Scientist: An arginine sits on a strand beside a helix in our target, the cell division protein SepF from Marinitenerispora sediminis, and a nanobody lies against both.

Target: MSITDAESLNSYHTLSQGDPAIRLTKALRYSPHDYQSAVSEISIRYREGRVISIDLSKMNPHQASRLVDFCSGMAAGSHGWIYRITDHAIIITPQG

Starting nanobody: EVQLVESGGGLVQAGGSLRLSCVASGITSGFLRMAWYRQPPGNERDWVATIGFLTTEYADSVKGRFTVSRDNAKNTLYLQMNSLEPEDTATYYCWDRFQRIWGQGTLVTVSS

Here is the predicted structure of the unmutated complex.
């Protein structure tokens, strides 16, 4: 029986979900300019199981803080994780 | 496993200054949204200041006198309090919104 692409992809996600180094190397890199499109893009990729590294340096401070609050709530509600990686960047990881 | 411990409280004369510290231990998310609250004797806990990812906000009663800041390398949140008034007498608490935990508090007494 042939293995589908979905089965192969699930195997990789399972193997990487507990290893921070592997999750970081597979992270999507995103540099949003505005809140609304960032919320939409991040929500879609997070629900797909992707780890997202977000550079907030191109947003004004209020929009950046709102976006971090959104990401914090999404992670809390889904038992994922959120971490500050620099003064202007975060990484968000769904529960594997 | 995350604990917040405040320090730096004490007795100070009106017009004086104090700097409070809130040190986090355990695994943290990097202080994404933290706040200071205070509870005057016999009263409810009141909001003082919030530090978000890149923003700060202050209660009207402390604007221009208090400054919140953080040092991520030391896992420490600060509250610099200047021009203290007797009405600032309270136990001061730090709060981590994401972790939903409180510190144990540090007492500030401002004498006239």
């Amino acid at each position: 029986m042939s293995i589908t692409d979905a089965e192969s992809l699930n195997s990789y996600h399972t193997l990487s979900q507990g290893d921070p180094a592997i999750r970081l190397t597979k992270a999507l890199r995103y540099s949003p300019h505005d809140y609304q499109s960032a919320v939409s893009e991040i929500s879609i990729r997070y629900r797909e199981g992707r780890v997202i590294s977000i550079d907030l340096s191109k947003m004004n401070p209020h929009q950046a803080s709102r976006l971090v609050d959104f990401c914090s709530g999404m992670a809390a509600g889904s038992h994922g994780w959120i971490y500050r990686i620099t003064d202007h960047a975060i990484i968000i990881t769904p529960q594997g | 496993e995350v604990q917040l411990v405040e320090s730096g409280g004490g007795l100070v004369q009106a017009g004086g200054s104090l700097r409070l510290s809130c040190v986090a231990s355990g695994i943290t998310s990097g202080f994404l949204r933290m706040a200071w609250y205070r509870q005057p004797p016999g009263n409810e806990r009141d909001w003082v200041a919030t530090i978000g990812f890149l923003t700060t906000e202050y209660a009207d009663s402390v604007k221009g006198r208090f400054t919140v800041s953080r040092d991520n390398a030391k896992n420490t949140l600060y509250l610099q309090m200047n021009s203290l008034e007797p009405e600032d007498t309270a136990t001061y608490y730090c709060w981590d919104r994401f972790q939903r935990i409180w510190g144990q508090g540090t007492l500030v007494t401002v004498s006239s």

Colleague: That is the target's R84, numbering each chain sequentially rather than by an antibody scheme. All structures and binding effects here are computed estimates that experiments would have to confirm.

Scientist: What about F to L at position 53, in the binder's CDR2?

Colleague: F53 nestles among the target's L56, S65, V68, R84, D87, H88, A89 and I90. The variant ranks worse and cannot be placed reliably. Leucine may be too small for this partly hydrophobic pocket.

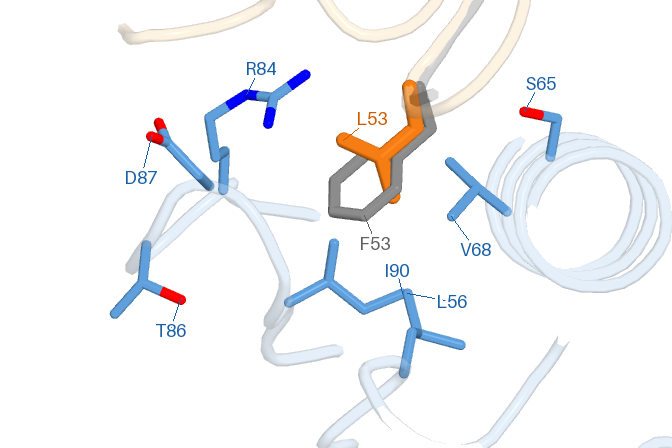
F to L at position 53, overlaid on the earlier pose near target L56, V68 and I90, with the old side chain gray, the new orange and target residues blue. These views use one predicted model apiece and draw its polar contacts as dashes; only those that persist from model to model count as bonds in the text.

Scientist: And T to K at position 55?

Colleague: This CDR2 threonine touches the target's P61 and H62 and hydrogen-bonds to S65. Computed binding goes down. With no dependable pose, I can only suspect that long, charged lysine fits poorly against the helix.

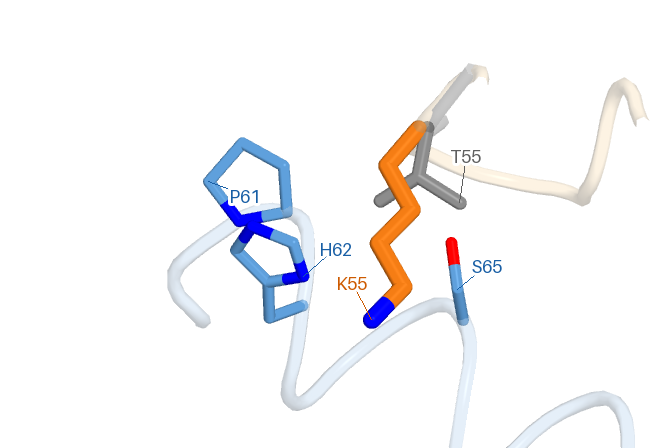
T to K at position 55, overlaid on the earlier pose near target P61, H62 and S65.

Scientist: In CDR1, S to L at position 29?

Colleague: The serine hydrogen-bonds to the backbone of target I82 and pairs backbone to backbone with R84. Leucine is predicted to weaken binding. Its pose is uncertain, so the cause stays unclear.

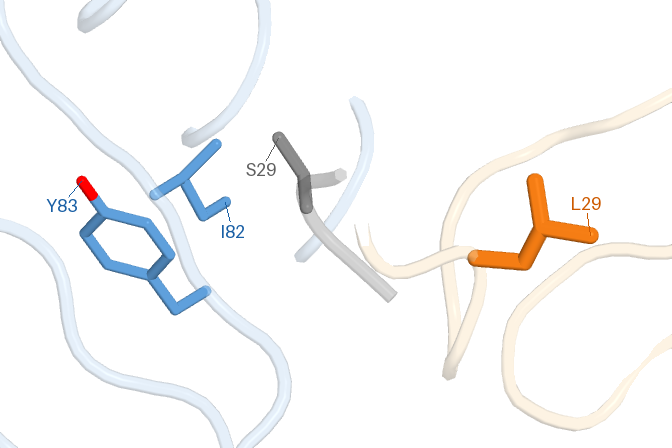
S to L at position 29, overlaid on the earlier pose near target I82 and Y83.

Scientist: Suppose we pair L to K at position 32 with F to V at position 98.

Colleague: L32 in CDR1 rests against the target's V68, I82 and R84, and F98 in CDR3 against S72 and I82. The pair ranks worse, without a trustworthy pose. Either adding charge at a greasy patch or losing a ring could be responsible.

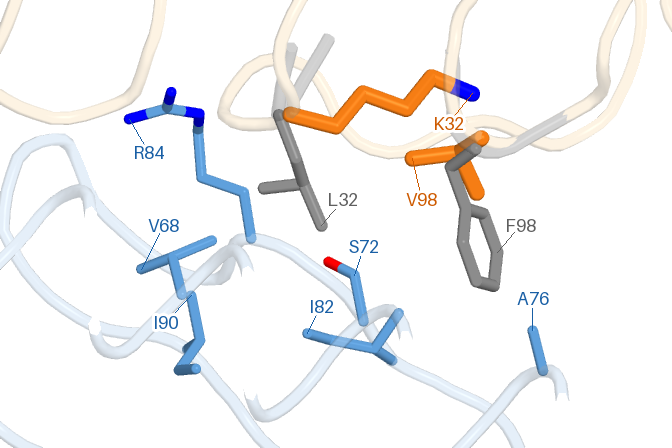
L to K at position 32 and F to V at position 98, overlaid on the earlier pose near target V68, S72 and I82.

Scientist: How does G to R at position 52 fare?

Colleague: This CDR2 glycine only grazes the target's S65. Predicted affinity rises sharply, making this variant the baseline. Arginine lies along S65 and forms a salt bridge with target D69, probably supplying reach and charge that glycine lacks.

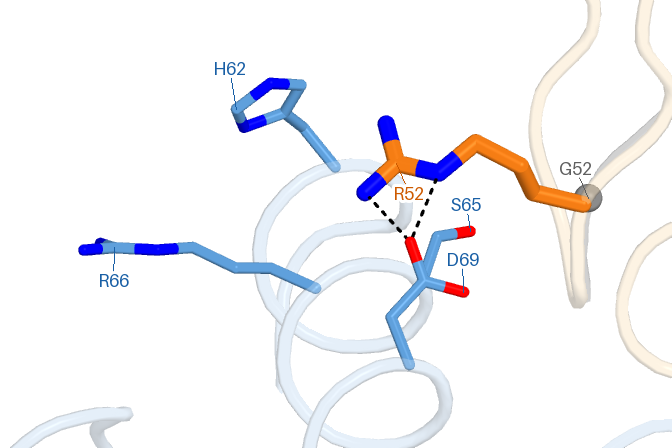
G to R at position 52, with target S65 and D69.

Scientist: Then L to Y at position 54?

Colleague: L54, also in CDR2, touches the target's P61 and H88, and its backbone hydrogen-bonds to S65. The variant ranks better and becomes the baseline. Tyrosine keeps those contacts, reaches target L56 and A64, and hydrogen-bonds to H88. A large ring with a polar tip seems to suit this mixed surface.

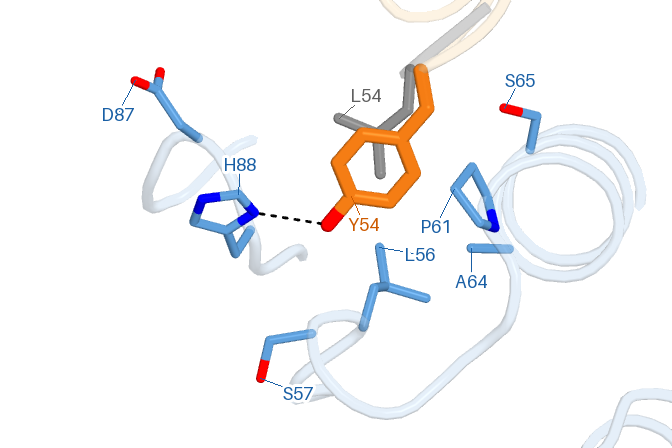
L to Y at position 54, with target L56, P61, A64 and H88.

Scientist: What happens with T to I at position 55?

Colleague: The threonine now meets the target's P61 and H62, with a backbone hydrogen bond to S65. Computed binding goes down steeply. Isoleucine retains the packing but loses that bond, and binder contacts shift at S29 and F98. Together with the lysine result, this suggests there is little tolerance for bulk here.

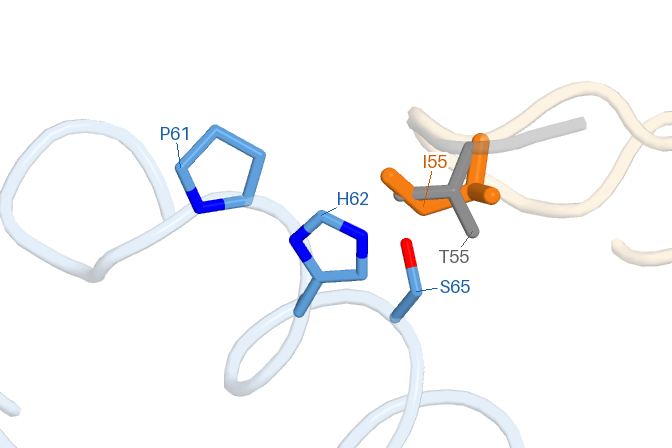
T to I at position 55, with target P61, H62 and S65.

Scientist: And R to Q at position 33, in CDR1?

Colleague: R33 forms a salt bridge with the target's D69. The variant is expected to be a weaker binder. Glutamine still hydrogen-bonds to D69, but the lost charge attraction is the likely cost.

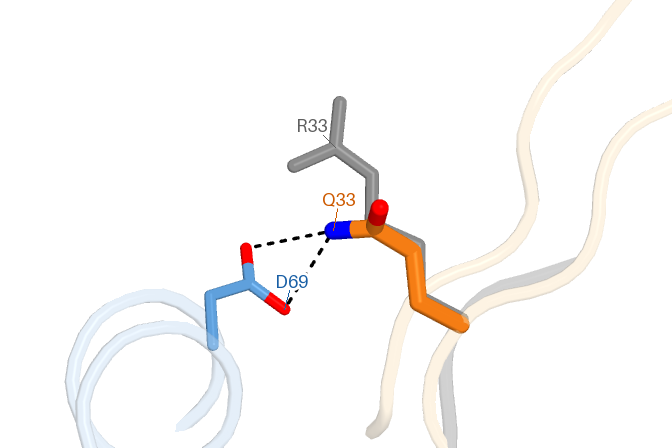
R to Q at position 33, with target D69.

Scientist: Take T to H at position 28 with L to R at position 32.

Colleague: In CDR1, T28 just brushes the target's Y83, while L32 sits against V68, I82 and R84. This ranks far worse. Histidine contacts target I82 and Y83, hydrogen-bonding to the I82 backbone, but the new arginine merely skims S72, and binder S29 loses its hold on the strand. Losing leucine's hydrophobic fit may matter, though neither mutation is isolated.

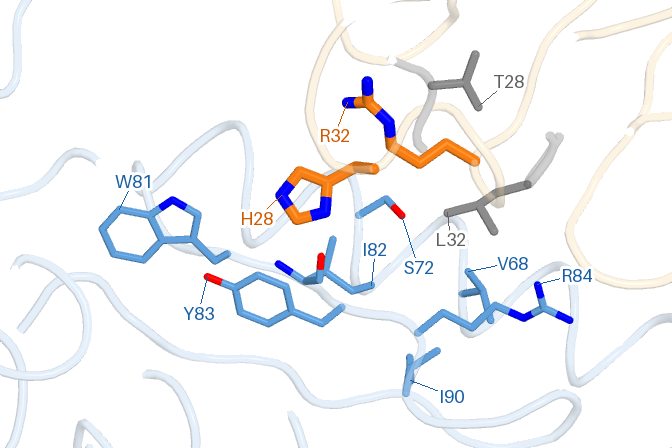
T to H at position 28 and L to R at position 32, with target V68, S72, I82 and Y83.

Scientist: What about F to K at position 53?

Colleague: In this baseline, the ring contacts the target's L56, V68, R84, D87, H88 and I90. Predicted affinity falls sharply, and no reliable pose emerges. Burying a charge beside those hydrophobic residues and R84 is probably costly.

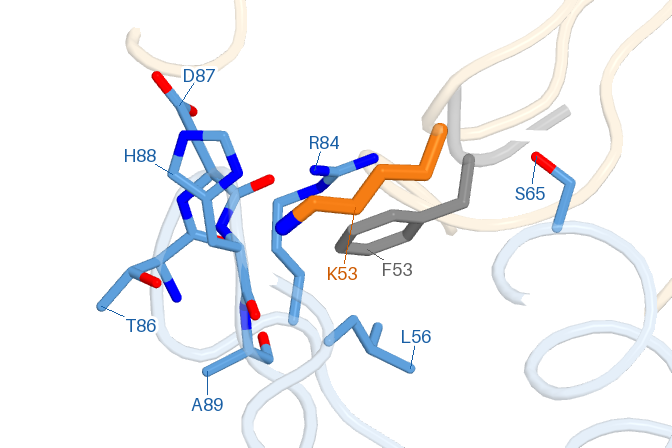
F to K at position 53, overlaid on the earlier pose near target L56, R84 and D87.

Scientist: And R to L at position 33?

Colleague: That replaces the salt bridge to target D69 and is predicted to weaken binding greatly. Leucine hardly reaches D69, and contacts shift at binder S29 and F98. Unlike glutamine, it offers the carboxylate no hydrogen bond, which may explain the larger drop.

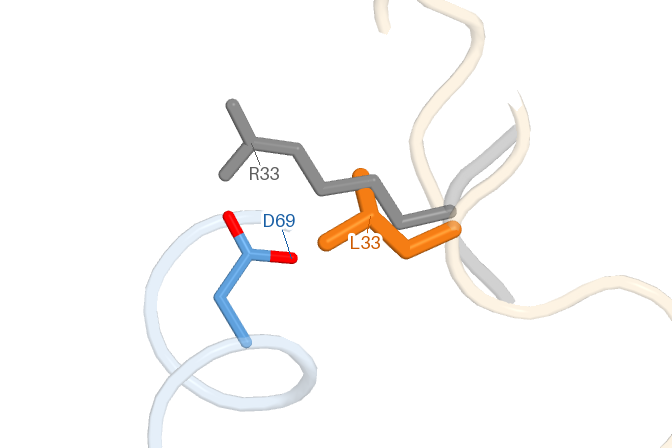
R to L at position 33, with target D69.

Scientist: How about Y to H at position 54?

Colleague: Tyrosine spans the target's L56, P61, A64 and H88, hydrogen-bonding to H88 and S65. The variant ranks far worse. Histidine keeps P61 and the backbone bond to S65, and bonds to the D87 backbone, but loses the rest. The smaller ring apparently covers too little.

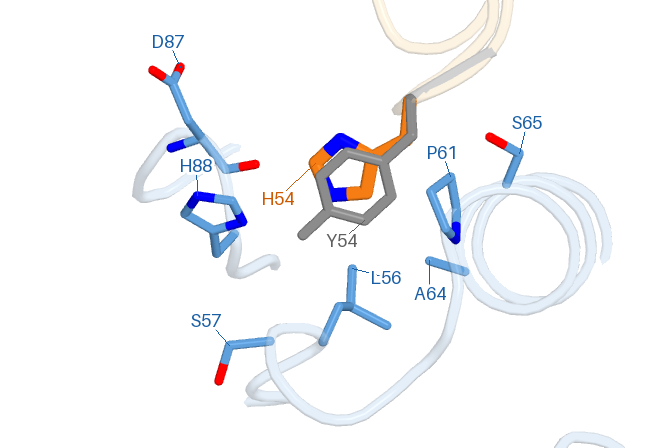
Y to H at position 54, with target L56, P61, A64, D87 and H88.

Scientist: Consider S to T at position 29 with F to W at position 53.

Colleague: S29 touches target I82 and hydrogen-bonds to the backbones of I82 and R84; F53 fills the pocket by L56, V68 and I90. Computed binding goes down a long way. Threonine loses the I82 bond, while tryptophan adds contact with target A89 and a bond to the D87 backbone. Binder L32 parts from R84, and T55 loses its S65 bond. The larger ring may displace its neighbors, but either mutation could be responsible.

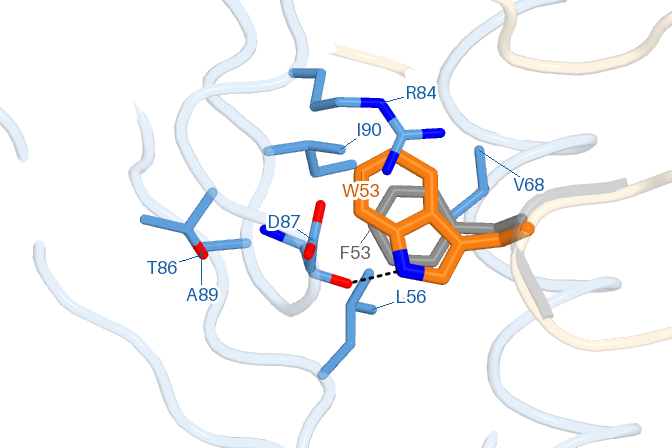
F to W at position 53, with target L56, V68, D87, A89 and I90.

Scientist: Does F to L at position 53 behave differently on this baseline?

Colleague: The ring still occupies the pocket by target L56, V68 and I90. The variant is expected to be a much weaker binder, again with an uncertain pose. Hydrophobicity alone seems insufficient.

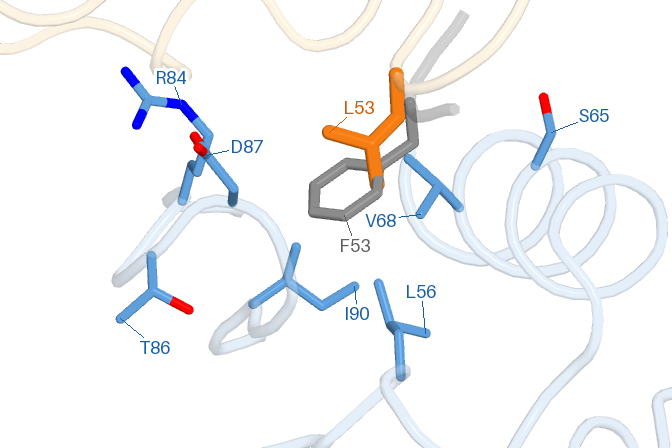
F to L at position 53, overlaid on the earlier pose near target L56, V68 and I90.

Scientist: And S to W at position 29 with R to N at position 33?

Colleague: Serine holds the target's strand at I82 and R84, and arginine pairs with D69. Predicted affinity rises, and both mutations enter the baseline. Tryptophan gives up the I82 hydrogen bond but keeps the R84 backbone pairing and spreads across target S72, A75, A76 and I82. Asparagine hydrogen-bonds to D69, whose salt bridge with binder R52 remains. The broad ring may reach surface that leucine cannot, though neither mutation is tested alone.

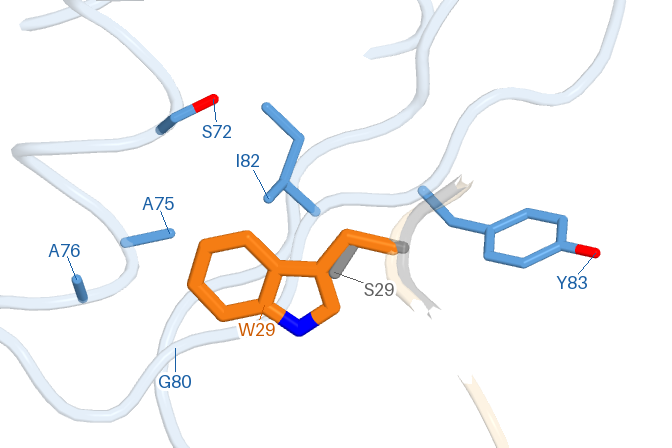
S to W at position 29, with target S72, A75, A76 and I82.

Scientist: With those in place, F to K at position 53?

Colleague: F53 has the same target neighbors, including L56, V68 and I90. Lysine again ranks far worse and cannot be positioned with confidence, presumably because the pocket still disfavors a buried charge.

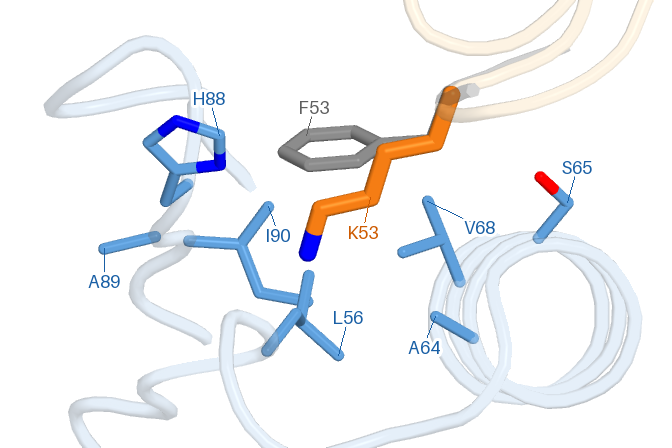
F to K at position 53, overlaid on the earlier pose near target L56, V68 and I90.

Scientist: Which design comes out best overall?

Colleague: The one carrying W29, N33, R52 and Y54. It ranks far better than the start, with a confidently predicted interface.

Final nanobody: EVQLVESGGGLVQAGGSLRLSCVASGITWGFLNMAWYRQPPGNERDWVATIRFYTTEYADSVKGRFTVSRDNAKNTLYLQMNSLEPEDTATYYCWDRFQRIWGQGTLVTVSS

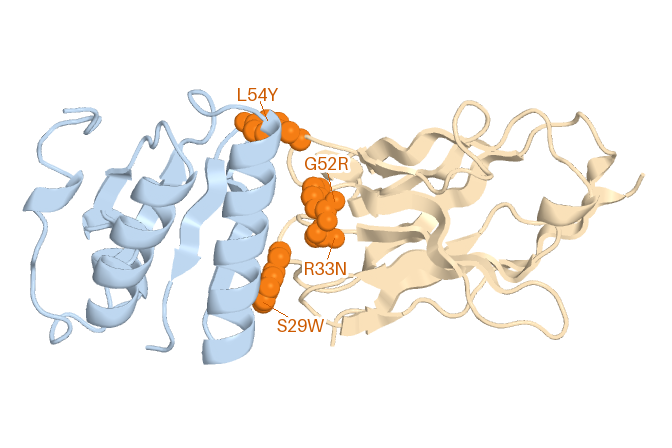
The final complex, with the target pale blue, the binder pale orange and side chains that differ from the start as orange spheres.

Scientist: So what does this target want from a binder?

Colleague: In CDR2, the predictions favor arginine at 52 for target D69, phenylalanine at 53 for the pocket by L56, V68 and I90, tyrosine at 54 between P61 and H88, and compact threonine at 55. In CDR1, they favor backbone bonds to target R84, leucine at 32, and tryptophan at 29 together with asparagine at 33; without that tryptophan, arginine is the best residue tried at 33. F98 in CDR3 stays against the helix. They disfavor leucine or lysine at 53, histidine at 54, bulkier residues at 55, leucine facing D69 at 33 and, on evidence from paired mutations only, positive charge at 32.